The target was a FAS1-like dehydratase domain-containing protein from a Myxococcales bacterium.

Target sequence: MAKAEEFVGREYGPFTYHVGHEKIREYASATKNSHPWHHDEAAAEAVGGLMAPPMFAVIPTFKPVIACVSDEELEIDLAKLVHGEQEFQFHRPIRAGDKLITTGCMETVREKGPMYFVKIRTTTTDGDGEAVVTGLWNLVIRI

Starting minibinder sequence: QKRKDLTIRIVFPGGMPLLKSFEFFFAFMEKIEQANEENFDEILEEIKEKFDEEDAKRILNQFKDYYAYMAQVFPAQEDKYLNFIKRIEELQ

This is the structural model for those sequences.
């Protein structure tokens, strides 16, 4: 792998994701979440509209992370990549109809023994530029 | 004006290959979001059985953070979520 510290601060994206009503319902059904705020738009009016369950955030943020770890200059072997920790900070819920714009950034890279510890930050805003969710993806790469 | 942010953190015990971690994400969120008065004790026991003490503690703390957020956002269900938090704290 090239000198990984040289990649700190690189940005990948932006990637646009349009949050569909049916996608939210399909996700909630696939994860067996029957809460009416994720399924029934009339019921969801009480909370500002049809809302995605929190971990739906993986969907719009996955491409930026893949772009980071697939950077050819990094020469990362995805077979040696493991997921250590995931954090999402929600500034507001993801709602049906949102236009989400996400950029990934290689925030830190740290070598420890036979491994690199990589933290990727995903920053997601809506079409008005307001913050929606920030992700921290802690990945480990065996050298 | 300013809404309290929800932070969800998941630690993958021993690390996981990337595709395996997605399976864990979905299974984890399924349990946390499907919890109700009837199944909650069963969910807690399953976590304690599957994971060592340190990992189970981290997972249960994540459940508490989720339920604390839900209690704030959805006041009509506040008593339910606060009760879940209390039951987790009794295990610790």
């Amino acid at each position: 792998m090239a000198k990984a510290e040289e990649f700190v601060g690189r940005e990948y994206g932006p990637f646009t994701y349009h949050v569909g009503h049916e996608k939210i319902r399909e996700y909630a059904s696939a994860t067996k979440n029957s809460h009416p705020w994720h399924h029934d738009e009339a019921a969801a009016e009480a909370v500002g509209g049809l809302m995605a369950p929190p971990m739906f955030a993986v969907i719009p943020t996955f491409k930026p992370v893949i772009a980071c770890v697939s950077d050819e200059e990094l020469e990362i072997d995805l077979a040696k990549l493991v997921h250590g920790e995931q954090e999402f900070q929600f500034h507001r819920p993801i709602r049906a109809g949102d236009k989400l714009i996400t950029t990934g950034c290689m925030e830190t890279v740290r070598e420890k023994g036979p491994m690199y510890f990589v933290k990727i930050r995903t920053t997601t805003t809506d079409g008005d530029g307001e913050a929606v969710v920030t992700g921290l993806w802690n990945l480990v790469i065996r050298i | 004006q300013k809404r309290k942010d929800l932070t969800i953190r998941i630690v993958f015990p021993g690390g996981m290959p990337l595709l395996k971690s997605f399976e864990f994400f979905f299974a984890f969120m399924e349990k946390i979001e499907q919890a109700n008065e009837e199944n909650f004790d069963e969910i807690l026991e399953e976590i304690k059985e599957k994971f060592d003490e340190e990992d189970a503690k981290r997972i249960l703390n994540q459940f508490k953070d989720y339920y604390a957020y839900m209690a704030q956002v959805f006041p009509a269900q506040e008593d339910k979520y606060l009760n879940f938090i209390k039951r987790i704290e009794e295990l610790q």

All structures and binding outcomes described here were computed, and none was measured.

In round 1, I10F and M29D were applied together, and predicted binding went up sharply. In the binder's strand, Phe10 kept the isoleucine's contact with target Met55 and its backbone hydrogen bond to Gln86. In the first helix, Met29 had touched only Met55, whereas Asp29 also reached Pro53 and hydrogen-bonded to target Tyr27, Asn33 and the Met55 backbone. These polar partners suggested that the site suited a small acceptor, although the edits were not separated. Both were carried forward.

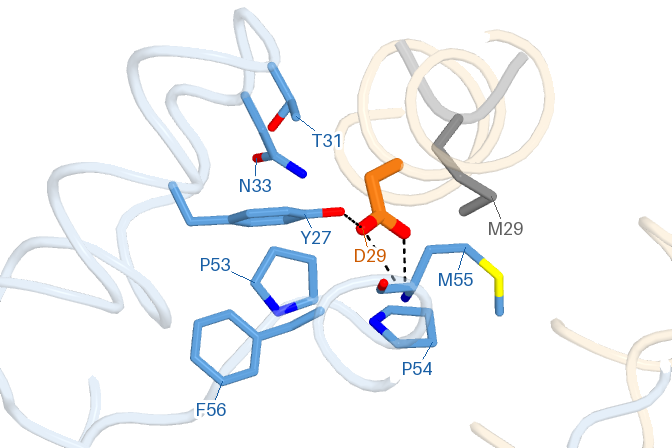
M29D near target Tyr27, Asn33, Pro53 and Met55, with the old side chain gray, the new one orange and target residues blue. Dashes in these pictures mark polar contacts in a single prediction; the description keeps to bonds found in a majority of the models.

Round 2 combined R9D and Y69K, and the predicted outcome was a large loss of affinity against the best design so far. The variant could not be placed reliably on the target. Strand residue Arg9 had formed a salt bridge with target Glu87, which an aspartate might repel, and Tyr69 in the third helix had grazed target Phe90, Arg92 and Pro93. Either edit could have been responsible.

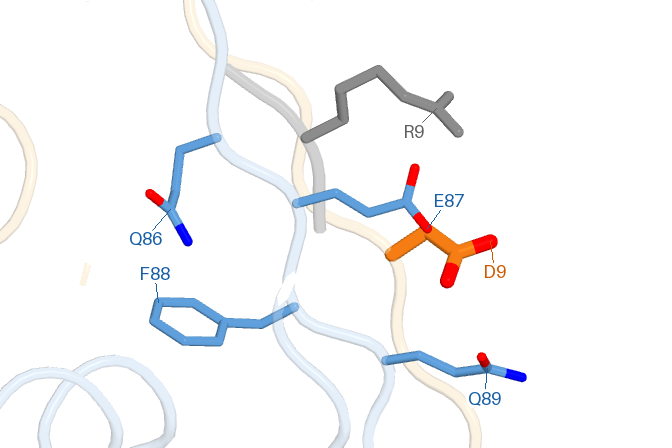
R9D near target Gln86, Glu87, Phe88 and Gln89, with the variant laid onto the earlier pose.

With F28Y and D29F engineered into the first helix in round 3, the binder was modelled as a looser partner. Phe28 had rested against target Pro54 and Met55, but Tyr28 made no lasting contact. Phe29 touched only Met55 and could not reproduce the aspartate's side-chain hydrogen bonds, a plausible source of the loss.

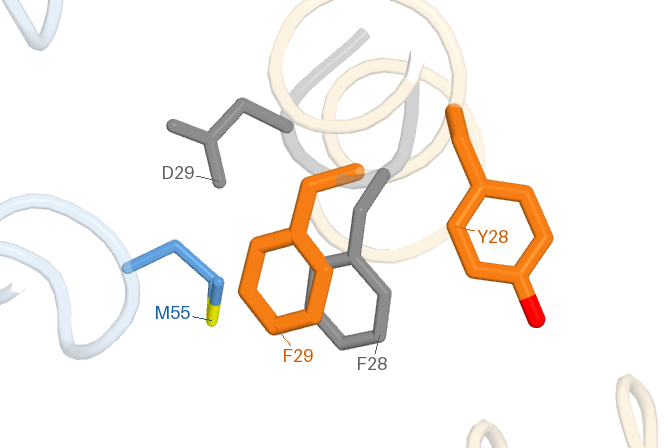
D29F and F28Y with target Met55, the old binder laid onto the new pose.

The round 4 edit, E33T, was predicted to be affinity-neutral and was not kept. Glu33 in the first helix had hydrogen-bonded to target His38 and touched Pro54, while the shorter threonine bonded to target Asn33. Binder Gln34 also lost contacts, so gains and losses may have cancelled.

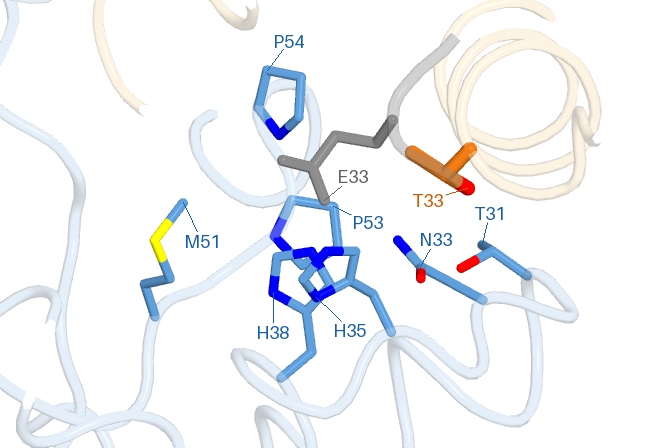
E33T with target Asn33, His38 and Pro54.

In round 5, the F25W variant was predicted to bind less tightly than the best design so far. Phe25 in the first helix had sat against target Met55, Val58, His83 and Gln86. Tryptophan exchanged His83 for Phe88, and binder Asp29 lost its packing against Tyr27 and its bond to Asn33. The larger ring may have disturbed the seating of the helix.

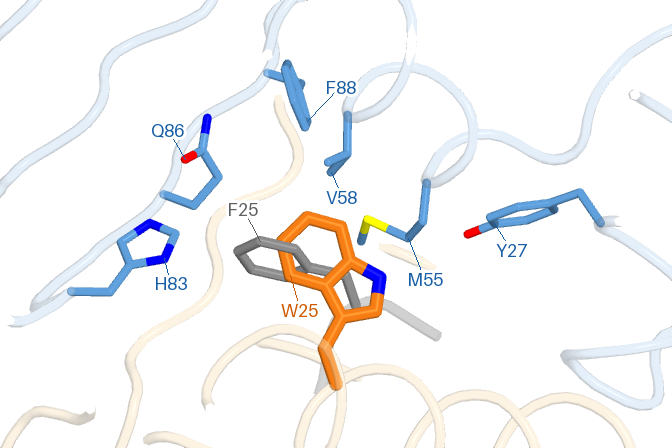
F25W among target Met55, Val58, His83, Gln86 and Phe88.

Round 6 paired F12M with P17Y, and the computed verdict was detrimental. Met12 retained the strand's contacts with target His83 and Gly84, including the backbone hydrogen bond, and added Glu85. Loop position 17 stayed peripheral, brushing target Ala79 and Leu81 instead of Val82. Although binder Phe28 lost Met55, the contacts offered no clear explanation.

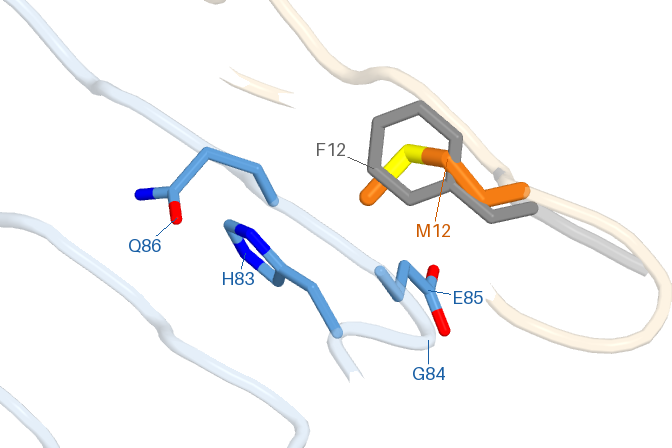
F12M beside target His83, Gly84, Glu85 and Gln86.

When R3F and F74D were applied to the binder's loops in round 7, predicted binding went up. Arg3 had made no stable contact, whereas Phe3 lay against target Phe90, His91, Arg92 and Pro93, a surface with rings that could suit an aromatic partner. Asp74 gave up the phenylalanine's contacts with target Trp37, Val47 and Met51 and hydrogen-bonded to His35. Neither edit could be credited alone, and both were carried forward.

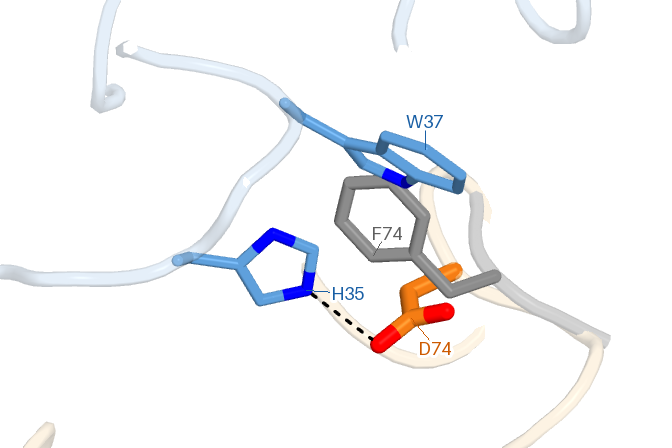
F74D with target His35 and Trp37, the old binder laid onto the new pose.

For D5N and G15L, both loop edits, round 8 predicted a large loss of affinity. Asn5 preserved the aspartate's hydrogen bond to target His91 and added contact with Gln89. Leu15 rested against target Val82, which the glycine had only skimmed. However, binder Phe3 lost Phe90 and His91. That shift, or the loss of a flexible glycine, may have outweighed the added contacts.

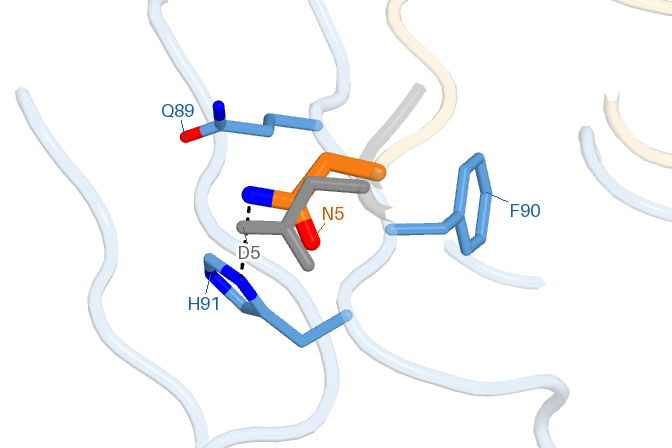
D5N with target Gln89, Phe90 and His91.

Round 9 introduced V11N, and the modelled binder became a much looser partner. Valine and asparagine alike made only marginal contact with target Gly84 and Glu85, so the contacts did not explain the result. Valine favors a strand conformation far more than asparagine does, and the edit may have destabilized the segment that paired with the target's backbone.

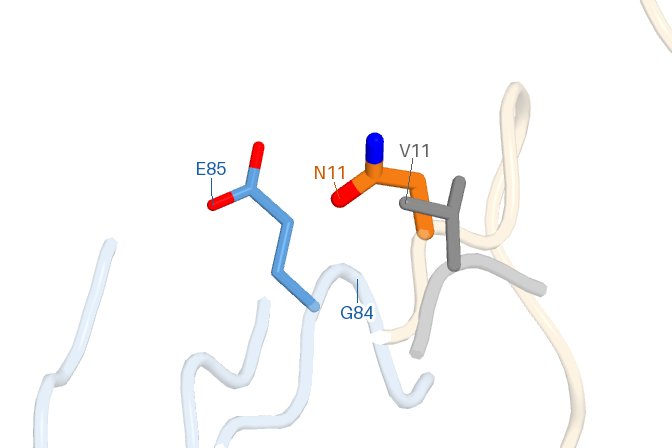
V11N beside target Gly84 and Glu85.

In round 10, F25M with V73A was predicted to be affinity-reducing. Met25 touched the same target residues as Phe25, namely Met55, Val58 and Gln86. In the third helix, Val73 had contacted target Met51 and made a backbone hydrogen bond to Trp37. Ala73 held neither, and neighboring Asp74 lost His35. This end of the helix seemed to have loosened, though the methionine may also have contributed.

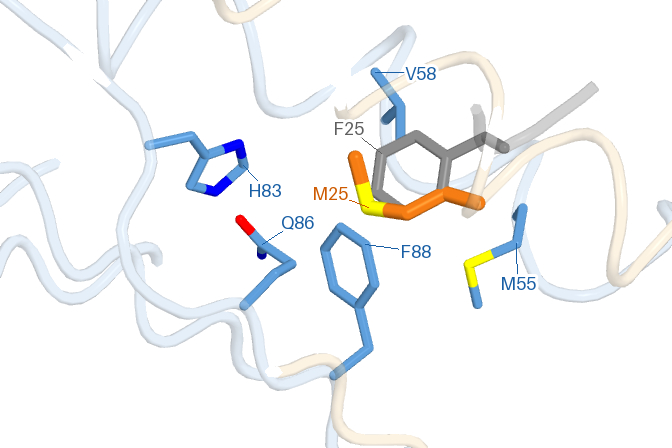
F25M among target Met55, Val58, His83, Gln86 and Phe88.

The round 11 variant, Y69F with D74N, was expected to bind far less tightly than the best design so far. Phe69 kept the tyrosine's contacts with target Pro54 and Phe90 and added Pro93. Asn74 touched target Trp37 but lost the hydrogen bond to His35. The missing carboxylate, the missing tyrosine hydroxyl or both could have mattered.

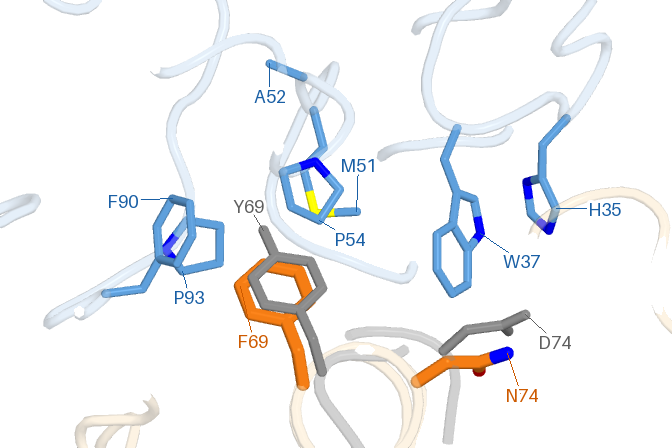
Y69F and D74N with target His35, Trp37, Pro54, Phe90 and Pro93.

M16A and Y66V were assessed in round 12, and their computed effect was inconsequential. Loop residue 16 bonded to target His83 backbone to backbone, which alanine did as well. In the third helix, Val66 lost the tyrosine's contact with target Pro54, while binder Leu18 gained Phe62. Neither original side chain appeared essential, but the edits were not kept.

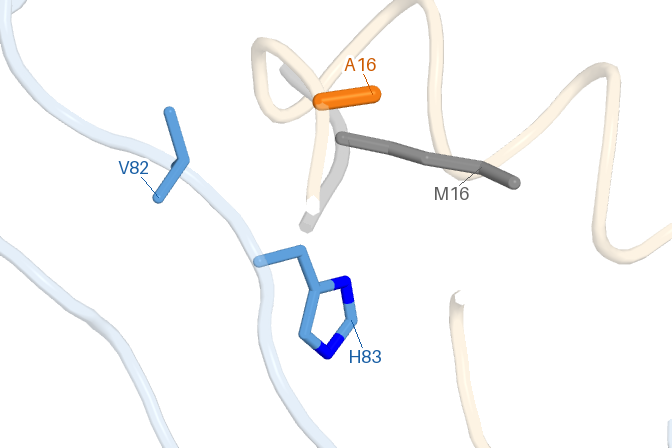
M16A beside target Val82 and His83.

With T7S and Y69M applied in round 13, predicted binding went down sharply. Strand residue Thr7 had lain against target Glu87 and Gln89, and serine replaced this packing with a hydrogen bond to Glu87. Met69 did not maintain the tyrosine's contacts with target Pro54 and Phe90, and binder Phe3 and Asp5 both lost His91. This round alone could not apportion the loss.

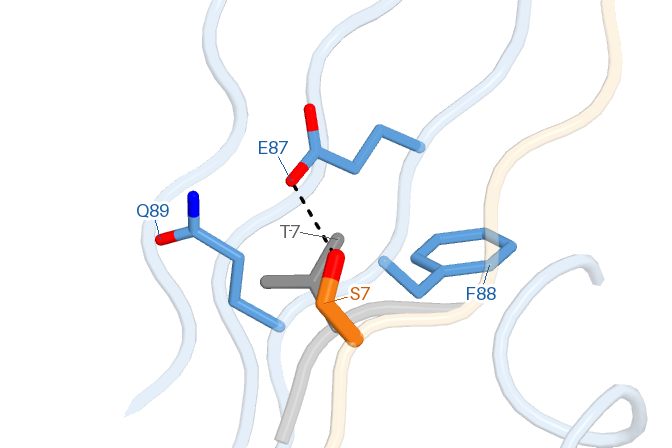
T7S with target Glu87, Phe88 and Gln89.

Round 14 tested D5H, and the predicted outcome was a loss of affinity. His5 still touched target His91 but no longer hydrogen-bonded to it, and binder Phe3 lost Phe90, His91 and Arg92. Binder Arg9 gained salt bridges, evidently without compensating. Phe3 had also lost contacts in the Asn5 variant, suggesting that aspartate helped to position this loop.

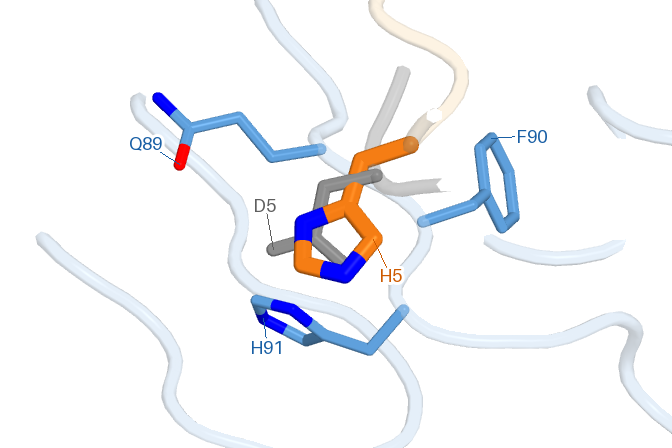
D5H with target Gln89, Phe90 and His91.

Engineering in Y69M alone, in round 15, gave a much looser partner in the model. The contacts with target Pro54 and Phe90 again disappeared, and binder Asp5 lost His91. This edit was thus sufficient for a large loss without T7S. Tyr69 may have braced the third helix against the target, and every variant that replaced it had fared much worse.

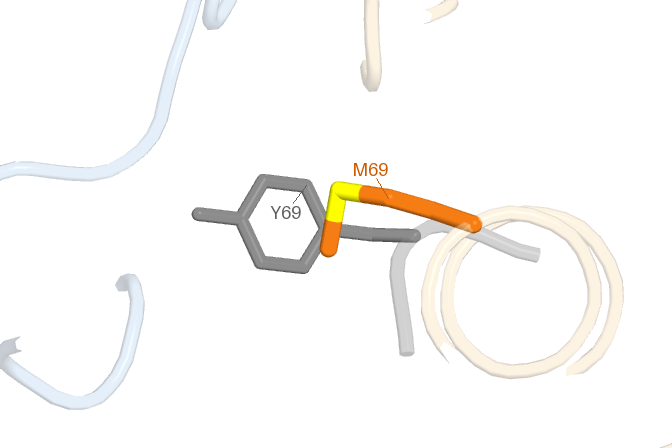
Y69M, with the old binder laid onto the new pose and no target residue close enough to be drawn.

The round 16 edit, E33S, was predicted to be affinity-enhancing and was carried forward. In the best design so far, Glu33 had merely touched target Asn33, and serine added a hydrogen bond. Along the same helix, Phe25, Asp29 and Glu30 gained contacts with target His83, Tyr27 and Thr31, respectively. Threonine had bonded to Asn33 without benefit in an earlier background, so serine's smaller size or the changed background probably mattered too.

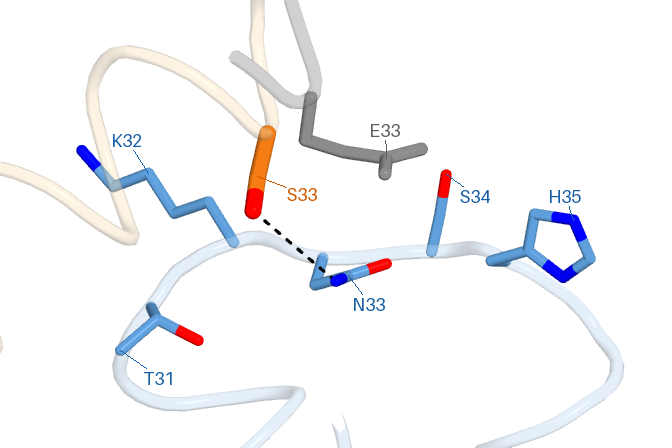
E33S with target Thr31, Lys32, Asn33, Ser34 and His35.

In round 17, the D29R variant was predicted to bind far less tightly than the best design so far. Asp29 had hydrogen-bonded to target Tyr27 and touched Thr31 and Met55, but arginine retained only Met55. Binder Phe25 lost His83 and Gln86, and Ser33 lost its bond to Asn33. Like methionine and phenylalanine, the long cation seemed a poor match for a site favoring a compact acceptor.

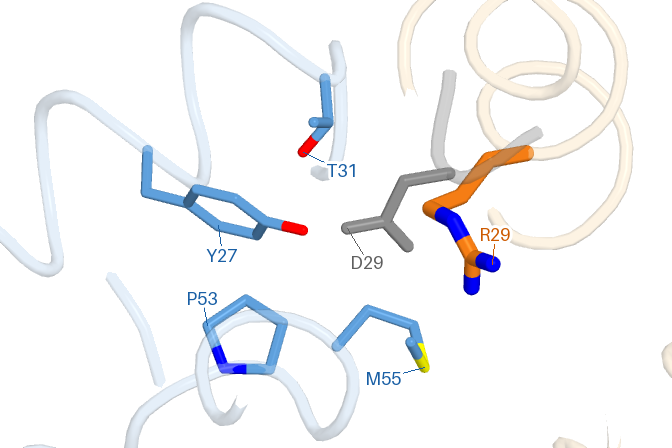
D29R with target Tyr27, Thr31, Pro53 and Met55.

Round 18 assessed S21R in the first helix, and the computed verdict was detrimental. Arginine reached target Phe62 but gave up the serine's hydrogen bond to His83. Binder Phe12 lost Gln86, Phe25 lost Met55, and Ser33 lost its bond to Asn33, suggesting that the added bulk had shifted the interface.

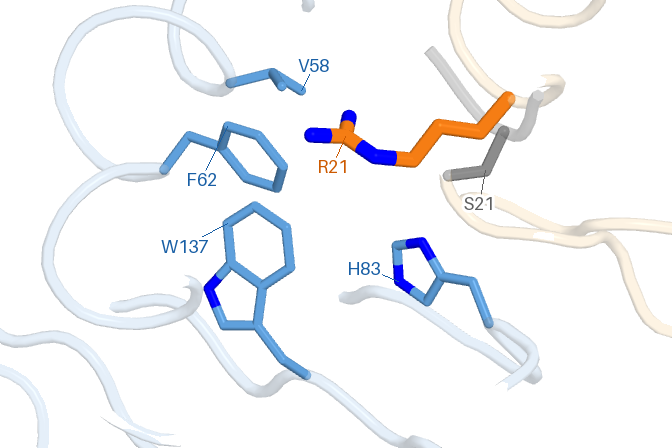
S21R among target Val58, Phe62, His83 and Trp137.

The best design overall came from round 16 and carried R3F, I10F, M29D, E33S and F74D. It was predicted to bind far better than the starting design, with a confidently modelled interface.

Final sequence: QKFKDLTIRFVFPGGMPLLKSFEFFFAFDEKISQANEENFDEILEEIKEKFDEEDAKRILNQFKDYYAYMAQVDPAQEDKYLNFIKRIEELQ

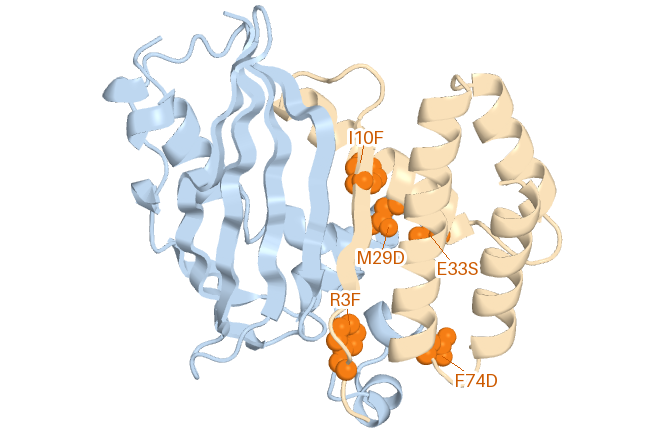
The final complex, with the target pale blue, the binder pale orange and side chains that differ from the start as orange spheres.

The predictions favored a binder whose strand paired with the target's backbone, through residues 6, 8, 10 and 12 bonding to target Phe90, Phe88, Gln86 and Gly84, with strand-forming valine at position 11. Aromatic side chains covered the nonpolar surfaces: Phe22 against target Val58, Phe62 and Trp137, Phe25 against Met55 and Val58, Tyr69 against Pro54 and Phe90, and Phe3 against Phe90 to Pro93. Around these, the favored designs used short polar side chains, with Asp5 bonding to target His91, Ser21 to His83, Asp29 to Tyr27, Ser33 to Asn33 and Asp74 to His35. Support for Phe3, Phe10 and Asp74 came only from paired edits, and the side chains at 16 and 66 appeared dispensable. The predictions argued against bulky residues at 21 and 29, tryptophan at 25, asparagine at 11, and the replacement of Asp5 or Tyr69.